Researcher: The target is chemotaxis protein CheY from Pontibacillus: MYSVMLVDDSKLTRSFLKDQLTNSNYHVIAEAADGLEAIELFRLHKPDVTVLDIMIPYYCGMSCLRKMLEIDPTSSIIMCSSIGQQYHIQQSLCLGAKDYIVKPQFNSLKTVLDNVISSI

The starting minibinder is: QNLEPVSFADFREGYRLAAALAGKPLFGRILTEEELEREIRRRYEKEKEMIFADFLEEVKRLL

Folding the sequences together gives this model.
């Protein structure tokens, strides 16, 4: 079992992401609705993978990505955001995100996680 | 609980997901991000008593 943290200010989106992980080798150990909570829970739970939105309150997702990789450079972070512009996708990958899911393409989540975990 | 009203964050997410799936502008015209946020909030004020469970089921029918 691999641990997953979900970071998104919408309970709706977190519900859809959890649905994609039903009956999988992934279990959600933490959920955060803002960037400050996300960093706090990241330090506490040390998830195997973090699924991270960009547009979140208090501490945006790009800043969270940077901070999480400062805390643990080996951590696997996948962006999941409604922002689908290539500039933002490339920026997050350059910062160290492992992959990028554009909402509402939630059905790719398990495949993306499998690819990331298999490359460790 | 079952009667929890939908939050603005969830309401906004549902509208944006619906727009992405429909492939056409919300509210019948192309809006700037600021205009879109304002229109979603305006509609939220009219519908904020909607129960989260009901809203979730509506959005699921689109996905």
């Amino acid at each position: 079992m691999y641990s997953v943290m979900l970071v998104d200010d919408s309970k709706l989106t977190r519900s859809f992401l959890k649905d994609q992980l039903t009956n999988s080798n992934y279990h959600v150990i933490a959920e955060a609705a803002d960037g400050l909570e996300a960093i706090e829970l990241f330090r506490l739970h040390k998830p195997d993978v973090t699924v991270l939105d960009i547009m979140i309150p208090y501490y945006c997702g790009m800043s969270c990505l940077r901070k999480m990789l400062e805390i643990d450079p080996t951590s696997s972070i996948i962006m999941c955001s409604s922002i689908g512009q290539q500039y933002h996708i490339q920026q997050s990958l350059c910062l160290g995100a492992k992959d990028y899911i554009v909402k509402p393409q939630f059905n790719s989540l398990k495949t993306v996680l499998d690819n990331v975990i298999s490359s460790i | 609980q079952n009667l929890e009203p939908v939050s603005f964050a969830d309401f906004r997410e549902g509208y944006r997901l619906a727009a992405a799936l429909a492939g056409k502008p919300l509210f019948g015209r192309i809006l700037t991000e600021e205009e879109l946020e304002r229109e979603i909030r305006r509609r939220y004020e009219k519908e904020k008593e909607m129960i989260f469970a009901d809203f979730l089921e509506e959005v699921k029918r689109l996905l």

Modeller: All structures and outcomes here are computed predictions, and real binding may differ.

Researcher: The first trial changes binder lysine 60 to glycine in helix 3, where the lysine rests against target Phe16. With only that difference, would predicted binding remain the same?

Modeller: No, it would decrease. Gly60 loses that contact, and binder Asp10, Glu13 and Phe52 no longer lie against target Leu12. Glycine has no side chain to offer and may also loosen the helix. The starting design remains the incumbent.

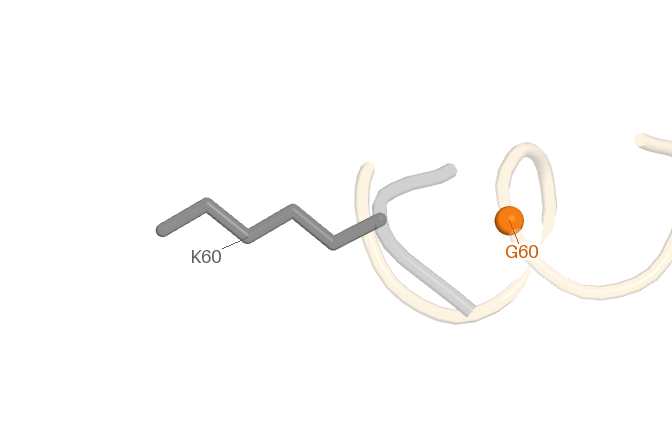
Lysine 60 to glycine, with the old binder overlaid on the new pose, the old side chain gray and the new residue orange; target residues, blue elsewhere, are too distant to draw. In every panel, a dashed line is a polar contact in that particular model; the text counts only contacts that most of the models share.

Researcher: Next come glycine 14 to isoleucine in helix 1 and phenylalanine 52 to tryptophan in helix 3. The glycine grazes target Leu12, while the phenylalanine contacts target Lys11 and Leu12. True or false: this variant is predicted to outperform the incumbent.

Modeller: False, it would fall far short, with no reliable placement on the target. Both substitutions add bulk near target Leu12, so crowding is plausible, but either could be responsible.

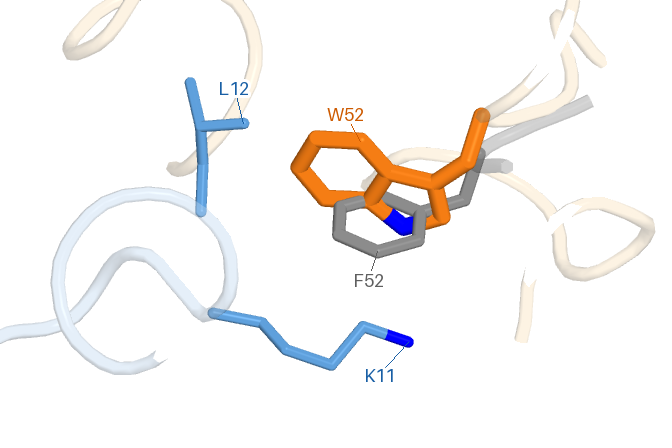
Phenylalanine 52 to tryptophan, overlaid on the earlier pose beside target Lys11 and Leu12.

Researcher: Binder Leu56, in helix 3, touches target Leu12 and Phe16. Is leucine 56 to phenylalanine bad news for binding?

Modeller: No, predicted binding rises, and this becomes the incumbent. Phe56 keeps both contacts and adds target Ser15 and Asp19, probably because the ring covers more of that helix. Elsewhere, binder Phe55 reaches target Leu12, although binder Arg12 loses its salt bridge to target Asp9.

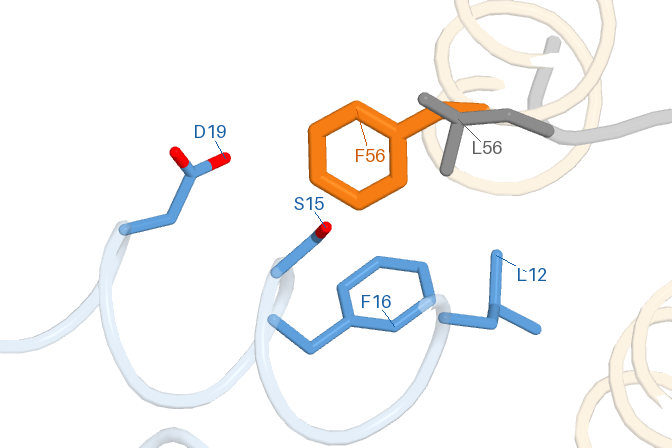
Leucine 56 to phenylalanine, with target Leu12, Ser15, Phe16 and Asp19.

Researcher: Binder Asp10, in helix 1, hydrogen bonds to target Ser10 and the backbone of target Lys11 and Leu12. How would aspartate 10 to tyrosine change the interaction?

Modeller: It is expected to weaken it greatly, leaving no dependable bound arrangement. A small carboxylate suits the exposed backbone amides at the start of a helix, and bulky tyrosine probably cannot cap the target's helix that way.

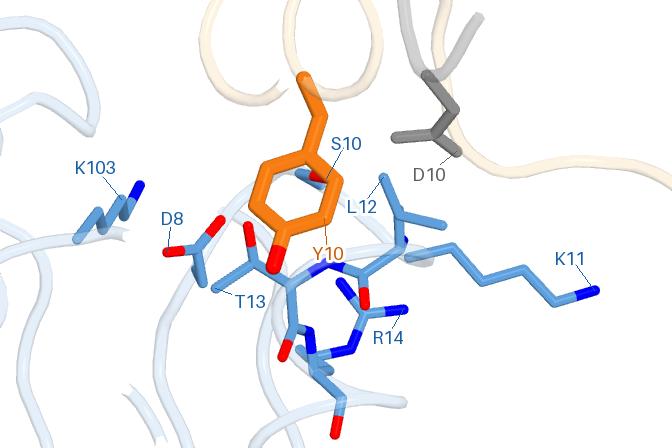
Aspartate 10 to tyrosine, overlaid on the earlier pose near target Ser10, Lys11, Leu12 and Thr13.

Researcher: Binder Asp54, in helix 3, has no lasting contact with the target. Does aspartate 54 to glutamate bind better or worse than the incumbent?

Modeller: Worse; predicted binding drops. Glu54 also stays out of contact. Binder Phe56 loses target Asp19, and binder Glu13 nears the like-charged target Asp8, but the contacts don't explain how a longer side chain here causes that.

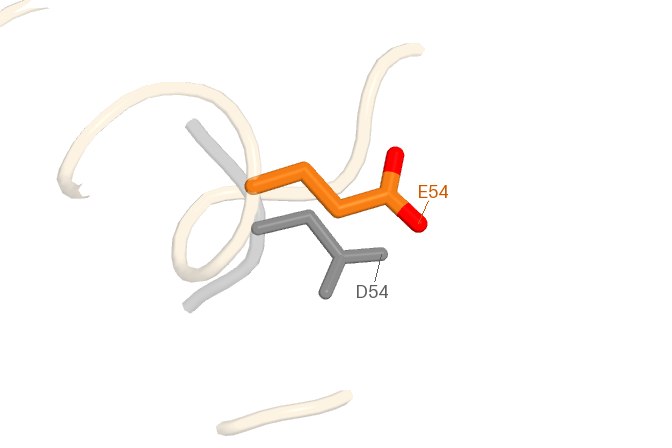
Aspartate 54 to glutamate, with no target residue near enough to draw.

Researcher: Take leucine 17 to tryptophan in helix 1 with valine 59 to methionine in helix 3. The leucine touches target Lys103, Pro104 and Phe106, and the valine touches target Phe16. Does binding go down?

Modeller: No, it is predicted to go up, and both substitutions enter the incumbent. Trp17 keeps the leucine's partners and adds target Leu12, Thr13 and Phe16, while Met59 stays against Phe16. The broad indole plausibly bridges two hydrophobic patches, though the credit cannot be divided between the substitutions.

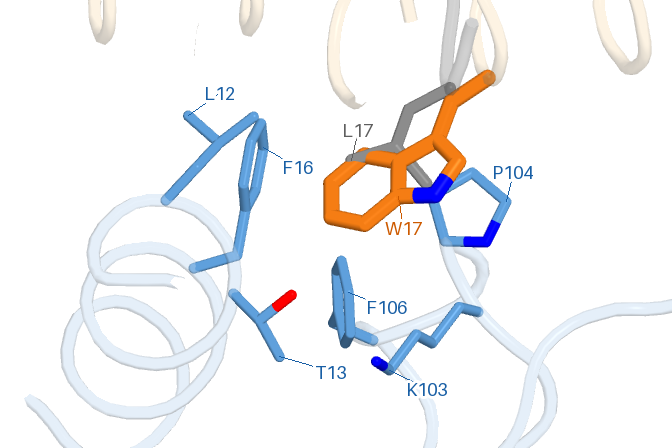
Leucine 17 to tryptophan, with target Leu12, Thr13, Phe16, Lys103, Pro104 and Phe106.

Researcher: Binder Lys60 now forms a salt bridge with target Asp19 besides touching Phe16. If lysine 60 to methionine were the only difference, would predicted binding stay the same?

Modeller: No, it would decrease sharply. Met60 still meets target Phe16, but the salt bridge disappears, and binder Phe56 also loses Asp19. Hydrophobic contact alone apparently cannot replace lysine's combination of a long chain and a positive tip.

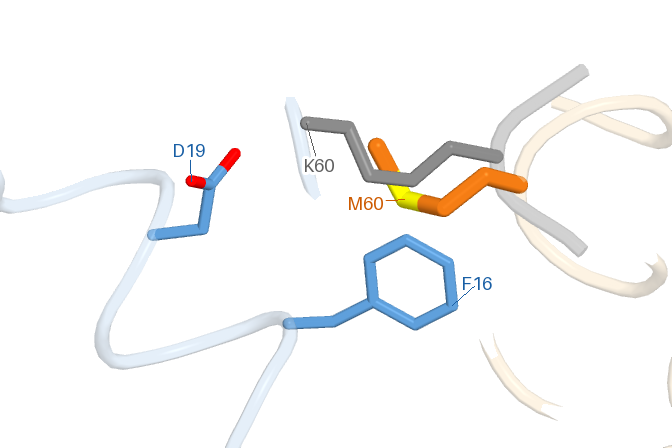
Lysine 60 to methionine, with target Phe16 and Asp19.

Researcher: This trial combines glutamine 1 to serine in the opening loop, phenylalanine 8 to tyrosine in helix 1 and lysine 46 to glutamate in helix 2. None of the old residues consistently touches the target. True or false: the variant is predicted to outperform the incumbent.

Modeller: True, and all three are carried forward. Ser1 makes a backbone hydrogen bond with target Lys11, while Tyr8 and Glu46 stay off the interface. Binder Phe56 regains target Leu12, although binder Glu13 loses its salt bridge to target Lys103. The new bond may help, but so might indirect effects on the binder's fold.

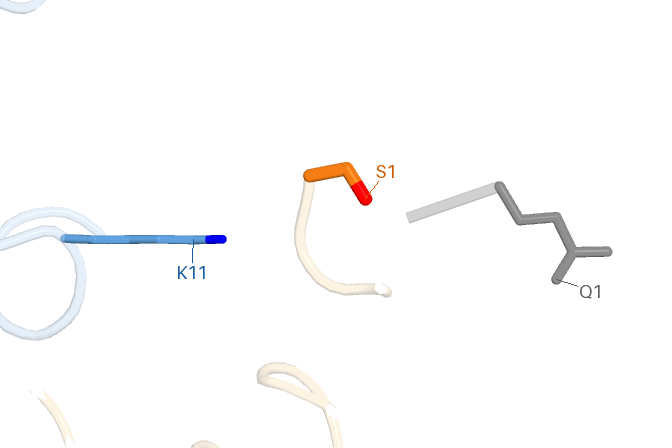
Glutamine 1 to serine beside target Lys11, with the old binder overlaid on the new pose.

Researcher: Consider leucine 3 to glutamate, glutamate 4 to proline and tryptophan 17 to phenylalanine. The first two are loop positions without regular target partners; the tryptophan touches target Leu12, Phe16, Lys103, Pro104 and Phe106. Is this bad news for binding?

Modeller: Yes, predicted binding suffers badly. Phe17 keeps the other contacts but loses target Phe16. Glu3 and Pro4 gain no partners, and binder Ser1 loses its bond to target Lys11. Both the ring's shorter reach and an altered loop could contribute.

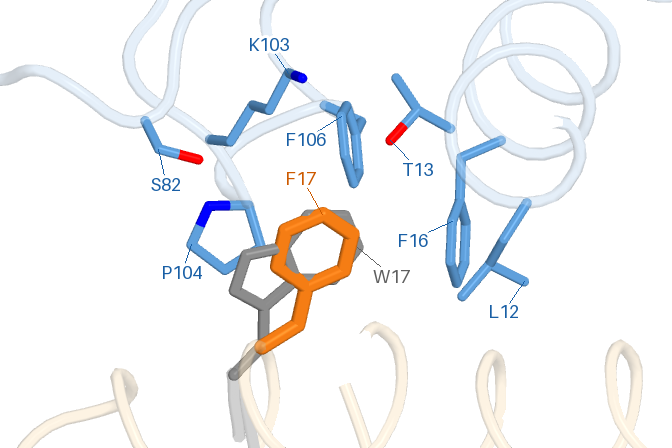
Tryptophan 17 to phenylalanine, with target residues including Leu12, Phe16, Pro104 and Phe106.

Researcher: The incumbent's Lys60 still touches target Phe16 and pairs with Asp19. How would lysine 60 to alanine change the interaction?

Modeller: It would weaken it in the prediction. Ala60 retains contact with target Phe16 but cannot pair with Asp19, again suggesting that the charge matters. The contacts don't explain why the drop is milder than with methionine, which was tried on an earlier incumbent.

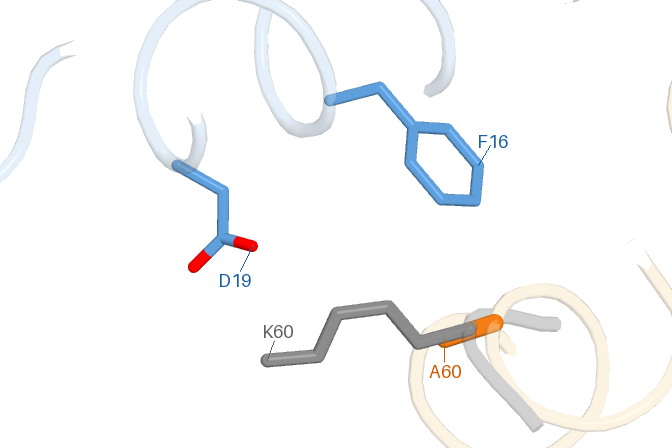
Lysine 60 to alanine, with target Phe16 and Asp19.

Researcher: Binder Phe52 lies against target Lys11, Leu12 and Ser15. Would phenylalanine 52 to methionine bind better or worse than the incumbent?

Modeller: Far worse, according to the prediction, which cannot place the binder with any certainty. Methionine is hydrophobic too, so the shape and rigidity of the phenyl ring probably matter on this surface.

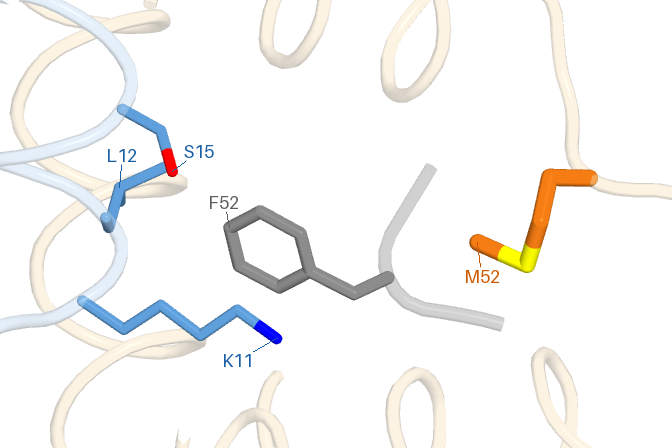
Phenylalanine 52 to methionine, overlaid on the earlier pose beside target Lys11, Leu12 and Ser15.

Researcher: Now take threonine 32 to serine, phenylalanine 56 to tyrosine and lysine 60 to alanine. The threonine sits in a loop off the interface. The phenylalanine touches target Leu12, Ser15, Phe16 and Asp19, and the lysine shares the last two. Does binding go down?

Modeller: Yes, predicted binding falls steeply. Tyr56 now hydrogen bonds to target Asp19 and keeps the ring's other contacts, Ala60 touches only Phe16, and Ser32 stays clear. The lost salt bridge probably contributes, but alanine alone costs less, suggesting that one or both other substitutions add to the loss.

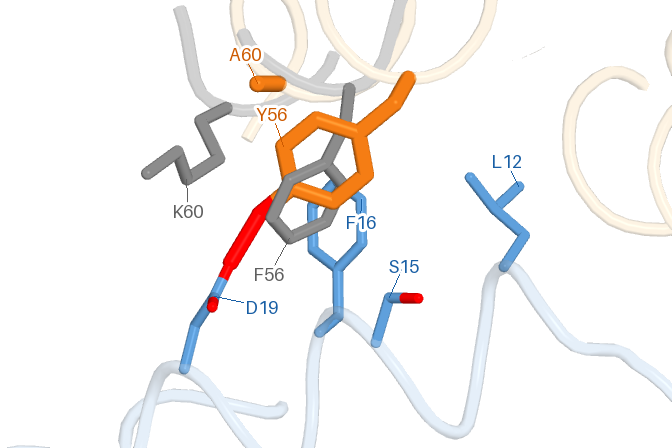
Phenylalanine 56 to tyrosine and lysine 60 to alanine, with target Leu12, Ser15, Phe16 and Asp19.

Researcher: Binder Trp17 spans the target's Leu12 and Pro104 patches, and binder Lys60 meets target Phe16 and Asp19. With tryptophan 17 to isoleucine and lysine 60 to histidine, would predicted binding remain the same?

Modeller: No, it would decrease greatly, and no trustworthy complex emerges. Isoleucine lacks the indole's reach, and histidine is shorter than lysine and mostly uncharged. Either shortcoming could account for the result.

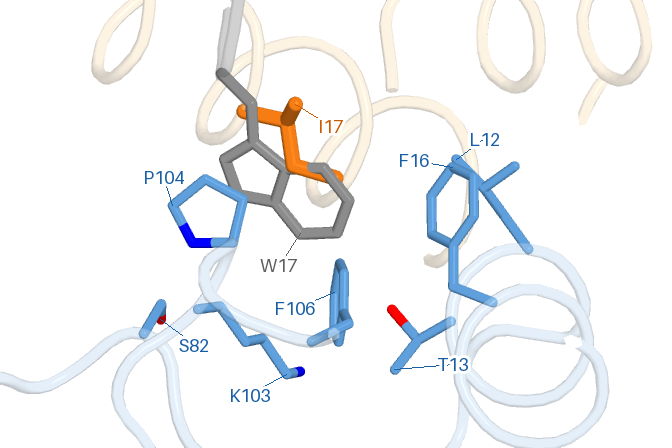
Tryptophan 17 to isoleucine, with target residues including Leu12, Phe16, Pro104 and Phe106.

Researcher: Next are aspartate 10 to leucine and phenylalanine 52 to histidine. The aspartate touches target Leu12 and bonds to its backbone; the phenylalanine covers target Lys11, Leu12 and Ser15. True or false: this variant is predicted to beat the incumbent.

Modeller: False, it would underperform by a wide margin, with its position unresolved. Leucine's side chain cannot accept the hydrogen bond, and histidine offers a smaller, more polar ring. Both plausibly hurt, though neither is tested alone.

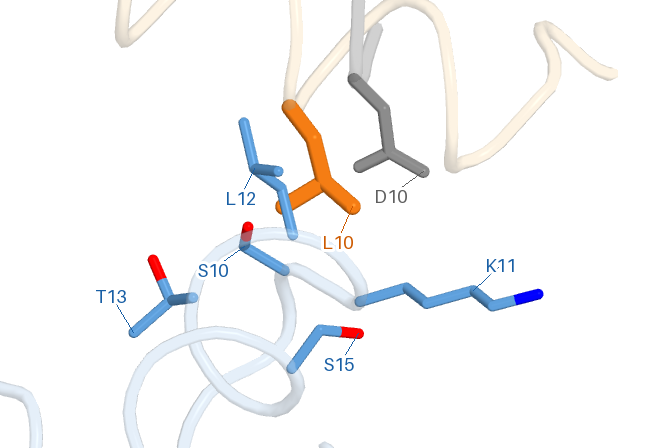
Aspartate 10 to leucine, overlaid on the earlier pose near target Ser10, Lys11 and Leu12.

Researcher: Consider glutamate 4 to arginine, phenylalanine 52 to aspartate and lysine 60 to aspartate. The glutamate has no stable target partner, the phenylalanine meets target Lys11, Leu12 and Ser15, and the lysine meets target Phe16 and Asp19. Is that bad news for binding?

Modeller: Yes, modelled binding suffers heavily, and the new contacts cannot be read reliably. Asp52 would put a charge beside hydrophobic target Leu12, and Asp60 might repel target Asp19. The arginine's share is unknown.

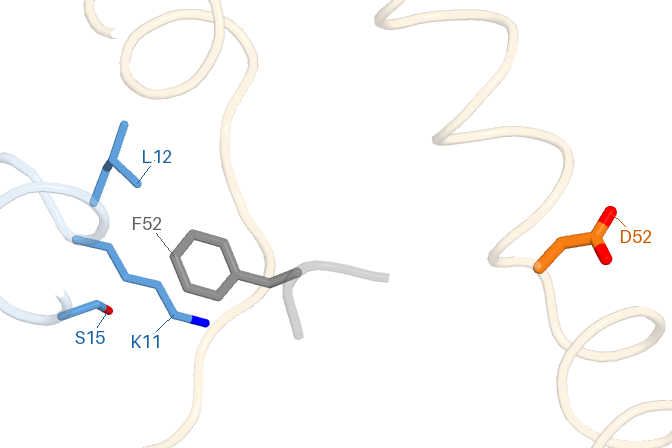
Phenylalanine 52 to aspartate, overlaid on the earlier pose beside target Lys11, Leu12 and Ser15.

Researcher: Binder Trp17 reaches from target Leu12 and Phe16 to the Pro104 patch, while binder Glu57 in helix 3 makes no persistent target contact. How would tryptophan 17 to phenylalanine with glutamate 57 to arginine change the interaction?

Modeller: It is predicted to weaken it severely, leaving the docking uncertain. Both variants carrying Phe17 fare poorly, which suggests that the smaller ring is a liability, but each includes other substitutions.

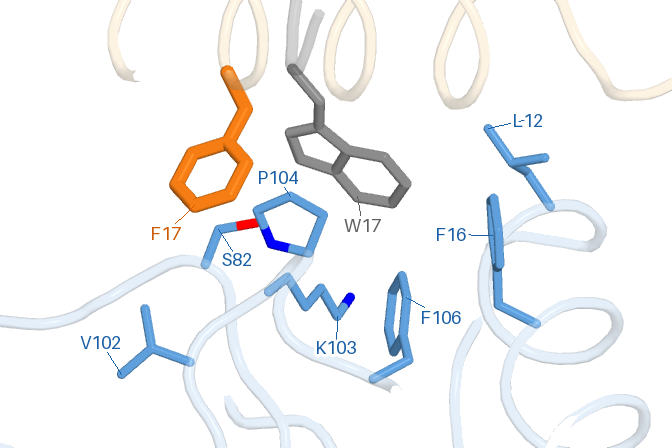
Tryptophan 17 to phenylalanine, overlaid on the earlier pose near target Leu12, Phe16, Pro104 and Phe106.

Researcher: Binder Asp10 bonds to the backbone of target Leu12, and binder Phe56 covers target Leu12, Ser15, Phe16 and Asp19. Would aspartate 10 to phenylalanine with phenylalanine 56 to isoleucine bind better or worse?

Modeller: Much worse in the prediction, with no convincing fit to the target. Losing the carboxylate probably uncaps the target's helix, and isoleucine may cover less of it than the ring. Their effects cannot be separated.

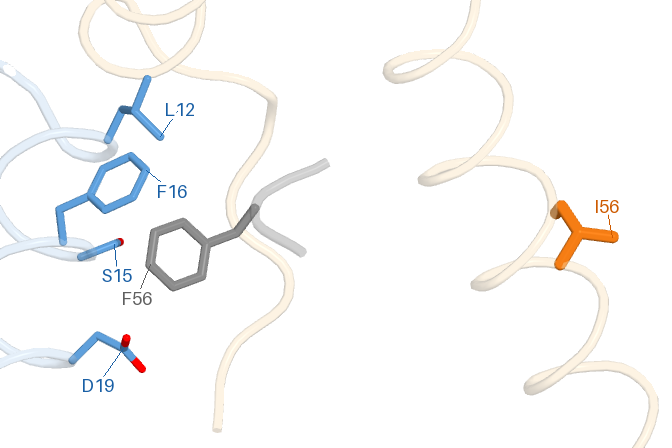
Phenylalanine 56 to isoleucine, overlaid on the earlier pose beside target Leu12, Ser15, Phe16 and Asp19.

Researcher: Take asparagine 2 to aspartate and proline 25 to glutamate, both in loops, with glutamate 46 to lysine in helix 2. The asparagine just brushes target Lys11, and the others have no regular target contact. Does binding go down?

Modeller: Yes, it is expected to go far down, and the binder has no well-defined placement. The old contacts don't explain this. A change in loop shape or charge distribution is possible.

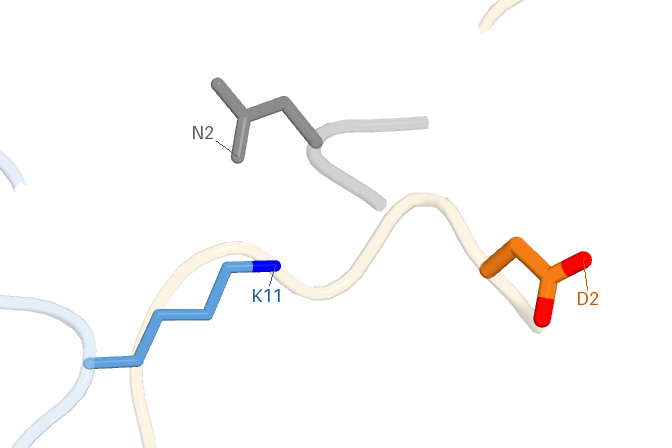
Asparagine 2 to aspartate, overlaid on the earlier pose beside target Lys11.

Researcher: Which design ranks best overall?

Modeller: The incumbent carrying leucine 56 to phenylalanine, leucine 17 to tryptophan, valine 59 to methionine, glutamine 1 to serine, phenylalanine 8 to tyrosine and lysine 46 to glutamate. It is predicted to bind far better than the start, with a confidently modelled interface.

Its sequence is: SNLEPVSYADFREGYRWAAALAGKPLFGRILTEEELEREIRRRYEEEKEMIFADFFEEMKRLL

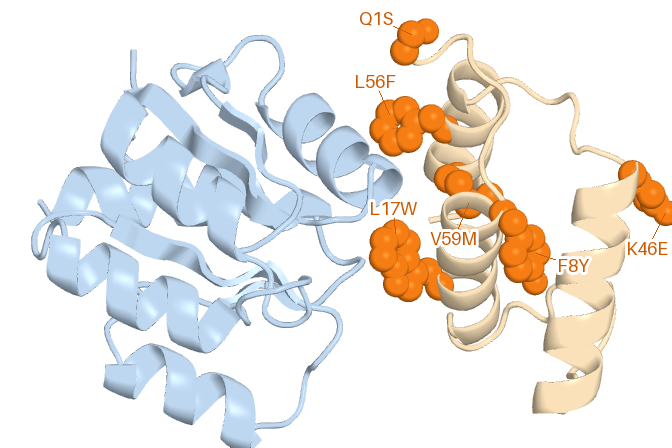
The whole final complex, with the target pale blue, the binder pale orange and the side chains that differ from the start as orange spheres.

Researcher: What does this target want from a binder?

Modeller: The predictions favor broad hydrophobic cover of target Leu12 and Phe16. On the binder, phenylalanine beats leucine at 56 and methionine at 52, with Phe55, Met59 and Leu63 completing that surface. Tryptophan appears best at binder position 17, where it also reaches target Lys103, Pro104 and Phe106, though that evidence comes from combined substitutions.

Around this core, they favor a small hydrogen bond acceptor, binder Asp10, at the backbone of target Leu12, and a long positive side chain, binder Lys60, beside target Asp19. Binder Ser1 and Glu13 add hydrogen bonds to target Lys11 and Ser10, respectively.

They argue against bulky or hydrophobic residues at binder position 10, smaller side chains at 17, 52 or 56, and removing the positive charge at 60. Extra bulk at 14 and 52 together also fares poorly, and even a conservative substitution outside the interface, as at 54, can lower predicted binding.